An arginine stands near the end of a strand in this universal stress protein from Bacteria candidate phyla, just before the chain runs out into its C-terminal tail. That protein was our target, and the binder was a 65-residue minibinder with two strands and two helices.

Target sequence: MKILCATDFSEEGQAAEAKALELVRALGGELVYVHVSVETPLYGEAAFAMADIERVYEAQRRWADDTMRARVAAAEKAGVPARAVLRVGVPFEQIVEAASEEAADMLVIGTHGRSGLNRLLMGSVAERVLRLAPCPVLTVRPANGRAHTRAA

Starting binder: DDYSIVLTFPYVDKNGNRVKLKIEAKDWEEMLSKAKSFYEENGDKNGQLEAIIKALEEIVREKSQ

In silico complex, binder last:
Amino acid sequence: MKILCATDFSEEGQAAEAKALELVRALGGELVYVHVSVETPLYGEAAFAMADIERVYEAQRRWADDTMRARVAAAEKAGVPARAVLRVGVPFEQIVEAASEEAADMLVIGTHGRSGLNRLLMGSVAERVLRLAPCPVLTVRPANGRAHTRAA
Amino acid sequence: DDYSIVLTFPYVDKNGNRVKLKIEAKDWEEMLSKAKSFYEENGDKNGQLEAIIKALEEIVREKSQ
Repeated sequence: MKILCATDFSEEGQAAEAKALELVRALGGELVYVHVSVETPLYGEAAFAMADIERVYEAQRRWADDTMRARVAAAEKAGVPARAVLRVGVPFEQIVEAASEEAADMLVIGTHGRSGLNRLLMGSVAERVLRLAPCPVLTVRPANGRAHTRAA
Repeated sequence: DDYSIVLTFPYVDKNGNRVKLKIEAKDWEEMLSKAKSFYEENGDKNGQLEAIIKALEEIVREKSQ
């Protein structure tokens, strides 16, 4: 059994991580964390030197690696075999490719992230992942969280 | 920290129609109940829904201790 969890490490991403842990604990096998680092071009009229841009992206990848390493350690302490995969690129493409390359039995995703880019793309990312995924997808969303929901 | 879960998977019904099946539930027990009801009503040509039901049964069994 191989369960992939695509996470952006937000609180919503952590809810998806918790459900992925429940799946692996119940079904056995391995948990694979997948994080997609979005290396967005800089906007505006100012041009940064290529070396400066690379330093920013390297810092993001290092932070992501350290964060994923901590997640794997926590999962293993809880008795769940785990590993992590860092990908760079367009989130839905990289998530689907990772699920295919890993031969995942199930993919777990949250509904929202905290970053402006994740928030901007969230409906489109989830929709495309659900359409294109090579395996069942578990989507984790807040059940309440807003007793004062404005939708009514 | 209440979260609902939505399971989405490709499915082939007893008539051969290919669809994306979505099952939303508050917990694993409700998910299993809905999956079984759907299977009884619509069948399963490619075995995907049966495999999902088996996995859900294991999850519910584990959580019921």

All the structures were modeled, so every effect on binding is a prediction rather than a measurement. The starting design had no reliable placement on the target.

The first mutant had valine in place of Glu24, and this change decreased the binder's predicted affinity. On the binder's second strand, it traded a negative charge for a small branched hydrocarbon. Neither version docked convincingly, so no contact could account for the drop.

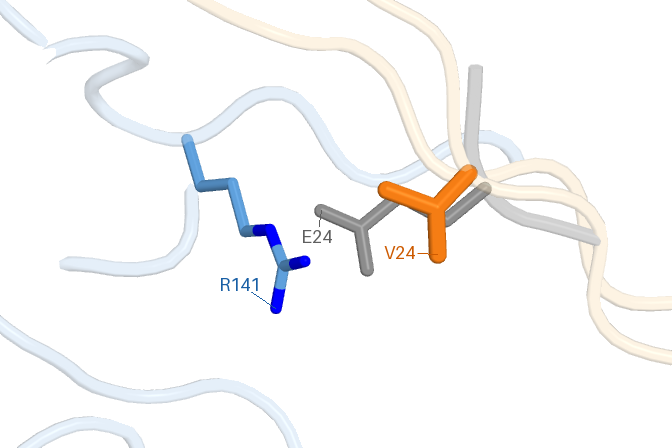
Valine in place of Glu24 near target Arg141, with the old side chain gray, the new one orange and target residues blue. The close-ups each come from a single predicted structure, whose polar contacts are dashed; the text goes by what most predictions agree on, which may be fewer bonds.

Swapping in arginine in place of Lys20 left the design about as good a binder in the models. This second-strand position kept its positive charge, the placement stayed uncertain, and the swap was set aside.

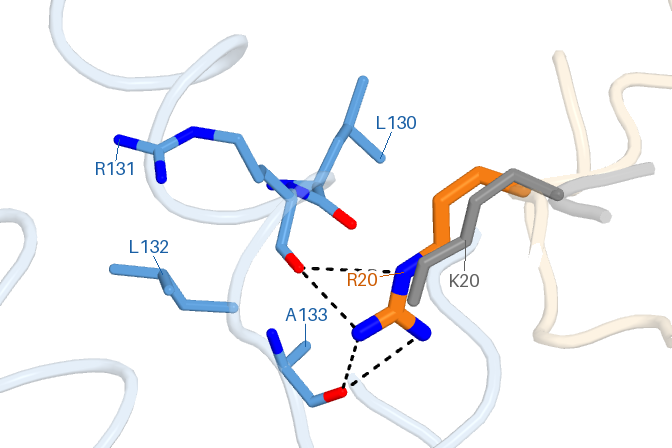
Arginine in place of Lys20, with target Leu130, Arg131, Leu132 and Ala133.

Glutamate in place of Asp2, with aspartate in place of Glu58, weakened predicted binding. One acid grew longer in the binder's N-terminal loop and the other shorter in its second helix. The charge was unchanged, and there was no trustworthy interface to explain the loss.

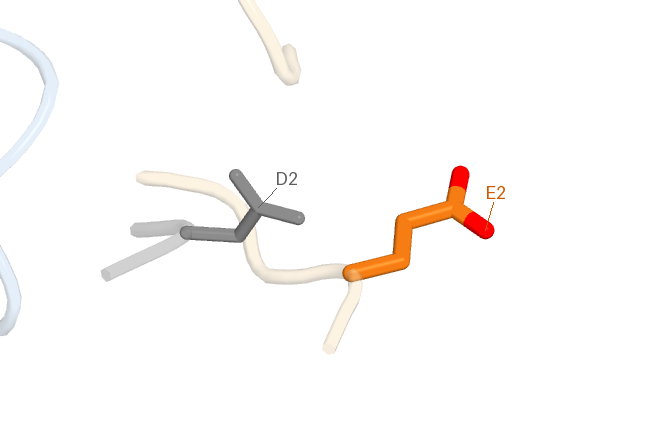
Glutamate in place of Asp2, with the old binder laid onto the new pose and no target residue close enough to draw.

The next change was isoleucine in place of Phe9, and the modeled hold on the target was looser. The binder's first strand lost an aromatic ring but stayed hydrophobic. With both complexes ill defined, I could not tell whether the ring mattered for contact or for folding.

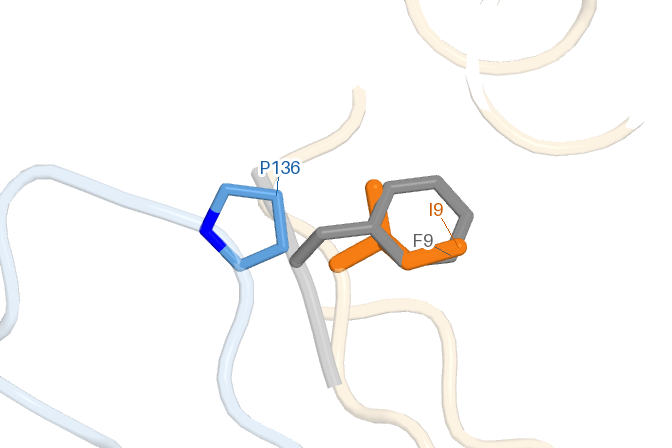
Isoleucine in place of Phe9, beside target Pro136.

With methionine in place of Glu24, predicted binding appeared diminished. A long, flexible hydrophobic side chain, like valine before it, failed to settle the starting binder on the target.

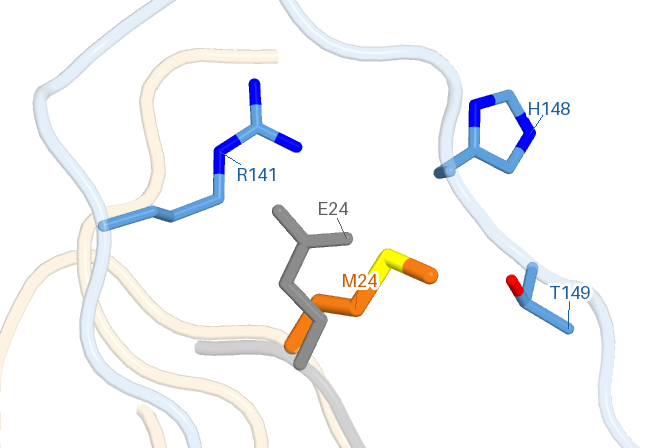
Methionine in place of Glu24, with target Arg141, His148 and Thr149.

Asparagine in place of Val6, isoleucine in place of Glu24 and glutamate in place of Trp28 together lowered the computed affinity. The swaps fell in the binder's two strands and first helix. Exchanging a large aromatic for a charge can be costly, but the docking remained unresolved and no single swap could be blamed.

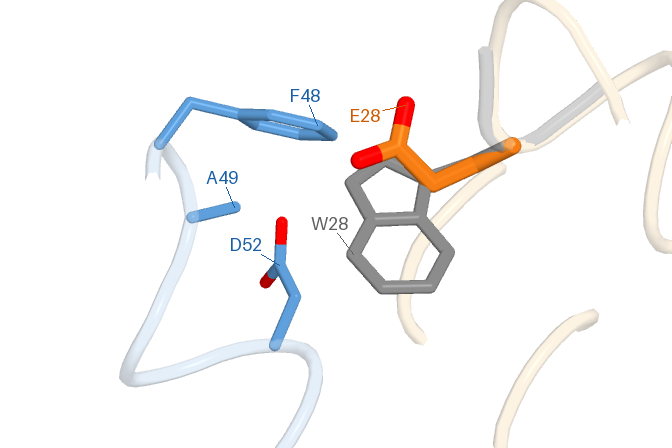
Glutamate in place of Trp28, with the old binder laid onto the new pose near target Phe48, Ala49 and Asp52.

Putting asparagine in place of Asp2 left predicted binding essentially where it was. The new loop residue made a backbone-to-backbone hydrogen bond with target Ala143, where no dependable contact had been seen before. Such a bond needs no particular side chain, and the starting sequence remained the best design so far.

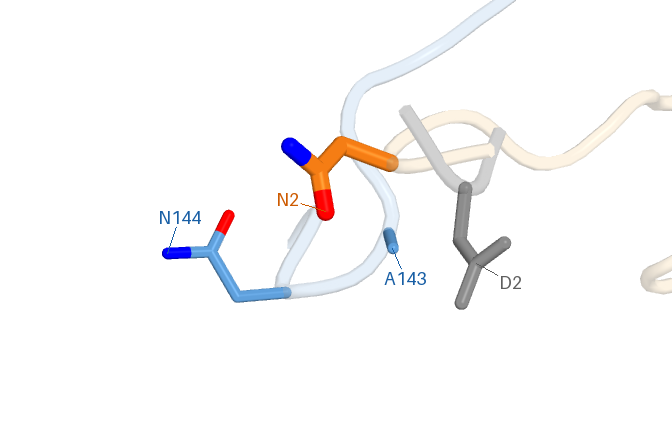
Asparagine in place of Asp2, beside target Ala143 and Asn144.

Leucine in place of Lys34, with tyrosine in place of Phe38, strengthened predicted binding. Both sat in the binder's first helix, which now had a defined position against the target's tail. Tyr38 packed against target Thr149, while Leu34 only grazed Ala147, His148 and Thr149. An uncharged leucine may have suited this arginine-bearing tail better than lysine, though the two swaps were not tested apart. This mutant became the best design so far.

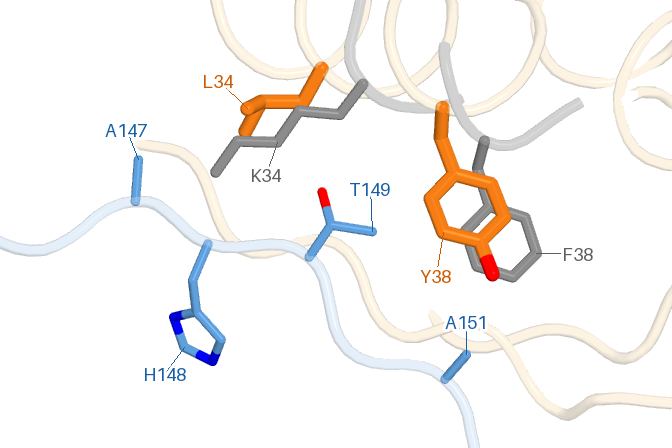
Leucine in place of Lys34 and tyrosine in place of Phe38, with target Ala147, His148, Thr149 and Ala151.

On that background came valine in place of Phe9, arginine in place of Glu24 and glutamine in place of Glu58, and the predicted grip loosened. In the parent, binder Phe9 had rested on target Pro136, and binder Glu58 on target Leu27. Binder Glu24 had formed a salt bridge with Arg141, and had met His148 through backbone pairing, further hydrogen bonding and packing. The mutant no longer docked reliably. An arginine facing target Arg141 could have been repelled, but the smaller side chain at position 9 was also a suspect.

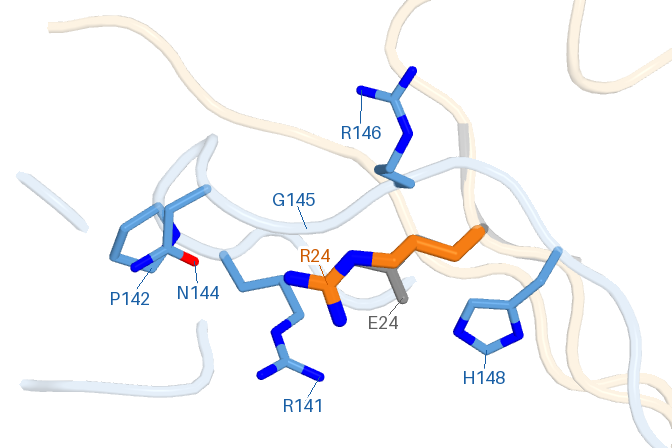
Arginine in place of Glu24, with target Arg141, Pro142, Asn144, Arg146 and His148.

With arginine in place of Lys20, glutamate in place of Lys22 and valine in place of Glu24, modeled binding appeared greatly enhanced. All three lay on the binder's second strand and kept their backbone pairing with target Ala152, Arg150 and His148, respectively. Arg20 lacked, in this model, the lysine's hydrogen bond to the backbone of target Leu130. Val24 still packed on His148 but gave up the glutamate's extra hydrogen bond there and its salt bridge to Arg141. Elsewhere, binder Leu34 settled against target Ala147.

These contacts hardly explained so large a gain. Glutamate may have been a better neighbor for target Arg150 than lysine, although no salt bridge appeared, and valine generally favors strands. Yet that same valine had hurt the starting design, where the arginine had been neutral, so either the background or the combination mattered. All three swaps were carried forward.

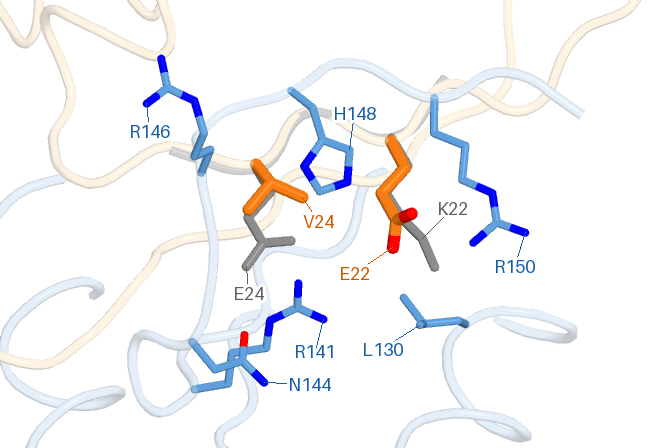
Valine in place of Glu24 and glutamate in place of Lys22, with target residues including Arg141, His148 and Arg150.

Tyrosine in place of Arg20, together with threonine in place of Leu34, sharply decreased the predicted affinity. Binder Arg20 had paired with target Ala152, and binder Leu34 had lain against target Ala147 and His148. Afterward the binder had no credible position. Both swaps altered residues that met the tail, so either might have unseated it.

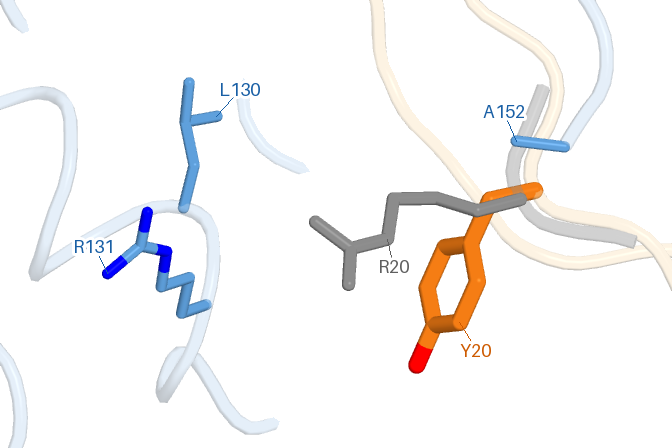
Tyrosine in place of Arg20, with target Leu130, Arg131 and Ala152.

Swapping in valine in place of Ile59 made the design a far stronger binder in the prediction. From the binder's second helix, isoleucine had touched Leu23, Ala26 and Leu27 on a target helix. Valine, one carbon smaller, kept Ala26 and Leu27 but no longer reached Leu23. Perhaps the smaller side chain let the helices fit together more comfortably, since the lost contact alone would not explain a gain. This became the best design so far.

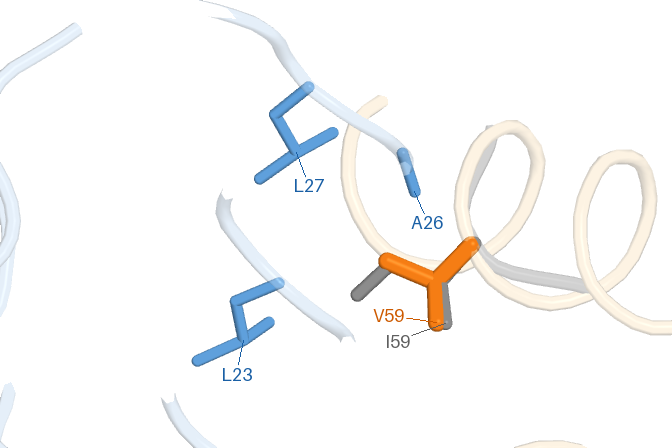
Valine in place of Ile59, against target Leu23, Ala26 and Leu27.

Aspartate in place of Tyr3, glutamate in place of Val6 and lysine in place of Arg20 weakened computed binding. On the binder's first strand, Tyr3 had covered target Ala15, Val140, Arg141 and Pro142, whereas aspartate reached only Val140 and Arg141. Glu6 kept the backbone pairing with target Thr139 and exchanged valine's packing on Arg141 for a salt bridge. Lys20 still paired with target Ala152 but lacked the hydrogen bond to the Leu130 backbone that Arg20 made in the current parent. Binder Leu21 and Tyr38 also came off target Thr149, while binder Ile23 moved onto it. The new salt bridge apparently could not make up for what was lost.

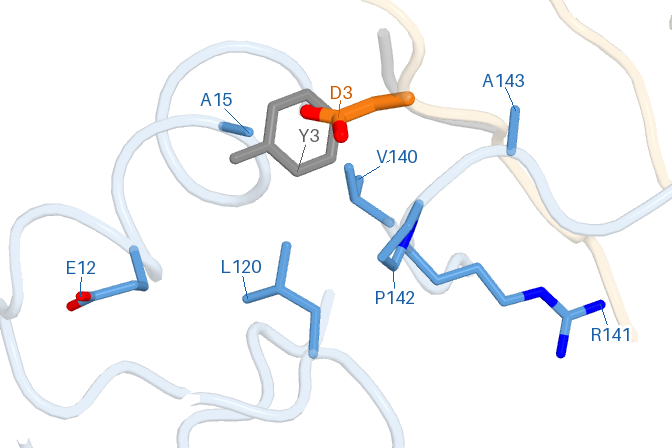
Aspartate in place of Tyr3, with target residues including Ala15, Val140, Arg141 and Pro142.

Then came histidine in place of Leu7, lysine in place of Leu21 and isoleucine in place of Glu58, and the predicted hold was much looser. Binder Leu7 had packed on target Met106 and Leu138, binder Leu21 on Thr149, and binder Glu58 on Leu27. The mutant lost any well-defined docking. Polar groups where both strands had offered leucine were a plausible cause, though the helix swap could have contributed.

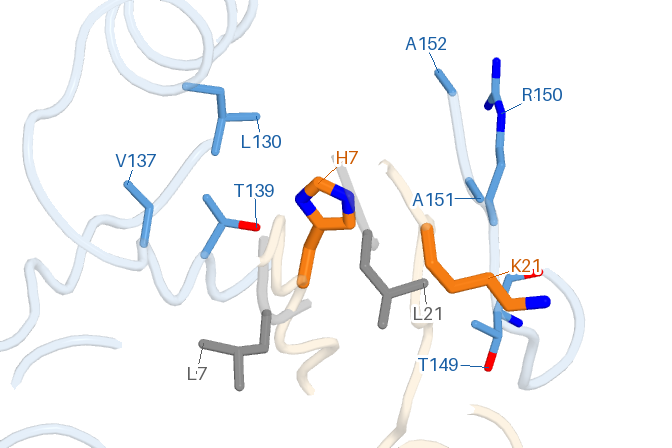
Histidine in place of Leu7 and lysine in place of Leu21, laid onto the earlier pose, with target residues including Val137, Thr139 and Thr149.

In the presence of arginine in place of Ile5 and phenylalanine in place of Leu21, predicted binding appeared greatly diminished. Binder Ile5 had lain against target Lys19, and binder Leu21 against Thr149. The binder now sat differently, with Arg5 just brushing target Tyr43 and Phe21 finding no consistent partner. A positive charge beside Lys19, or a ring too bulky for the leucine's space, might have displaced it.

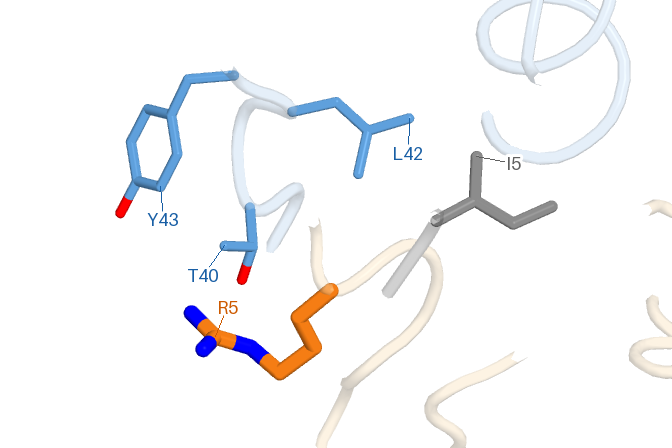
Arginine in place of Ile5, with the old binder laid onto the new pose near target Thr40, Leu42 and Tyr43.

Isoleucine in place of Arg20, with leucine in place of Ala25, greatly reduced the modeled affinity. Binder Arg20 had hydrogen-bonded to the backbones of target Leu130 and Ala152, while binder Ala25 had only skimmed target Ala147. No reliable complex remained. Isoleucine has no side-chain hydrogen bond to offer, and leucine may have crowded the alanine's position, but these effects could not be separated.

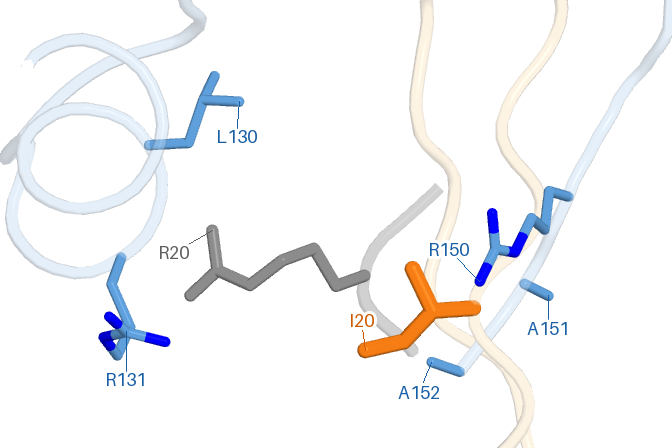
Isoleucine in place of Arg20, laid onto the earlier pose, with target Leu130, Arg131, Arg150, Ala151 and Ala152.

The best design overall was therefore the mutant that introduced Val59, which also carried Arg20, Glu22, Val24, Leu34 and Tyr38. It had a confidently modeled interface and was predicted to bind far better than the start.

Final binder: DDYSIVLTFPYVDKNGNRVRLEIVAKDWEEMLSLAKSYYEENGDKNGQLEAIIKALEEVVREKSQ

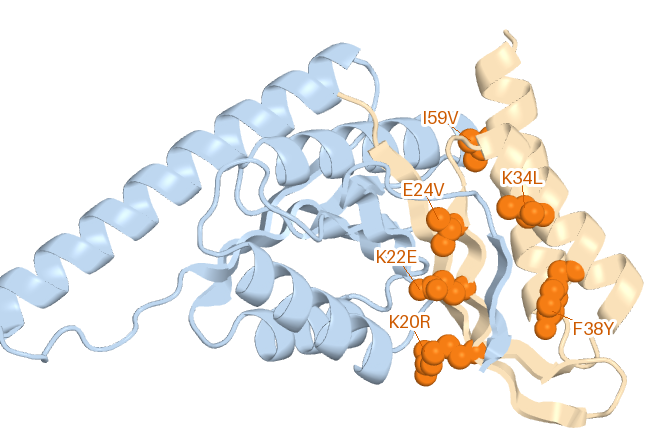
The whole final complex, with the target pale blue, the binder pale orange and the side chains that differ from the start as orange spheres.

For this target, the predictions favored a binder that paired backbones along two stretches. Binder residues 2, 4, 6 and 8 met target Ala143, Arg141, Thr139 and Val137, while residues 20, 22 and 24 met Ala152, Arg150 and His148 in the tail. The first strand carried aromatics at positions 3 and 9, against target Pro142 and Pro136, and aliphatic side chains at 5, 6 and 7, against Lys19, Arg141 and the Met106 and Leu138 patch. On the second strand, the favored combination was arginine at 20 reaching the target's Leu130 backbone, leucine at 21 on Thr149, glutamate at 22 beside Arg150 and valine at 24 on His148.

In the binder's helices, Trp28 packed on target Lys19, Leu23 and Leu138 and hydrogen-bonded to target Glu22. Tyr38 covered target Thr149, and it had arrived together with Leu34, which made no firm contact in the final model. The clearest single preference was for valine over isoleucine at 59, against target Ala26 and Leu27.

The predictions argued against polar or charged replacements for the strands' packing residues, extra bulk at 21 or 25, and tyrosine or isoleucine at 20, although each of these was tried only alongside other swaps. They also gave no reason to chase a salt bridge with target Arg141, since one was lost in a mutant that fared much better and another was gained in a mutant that fared worse.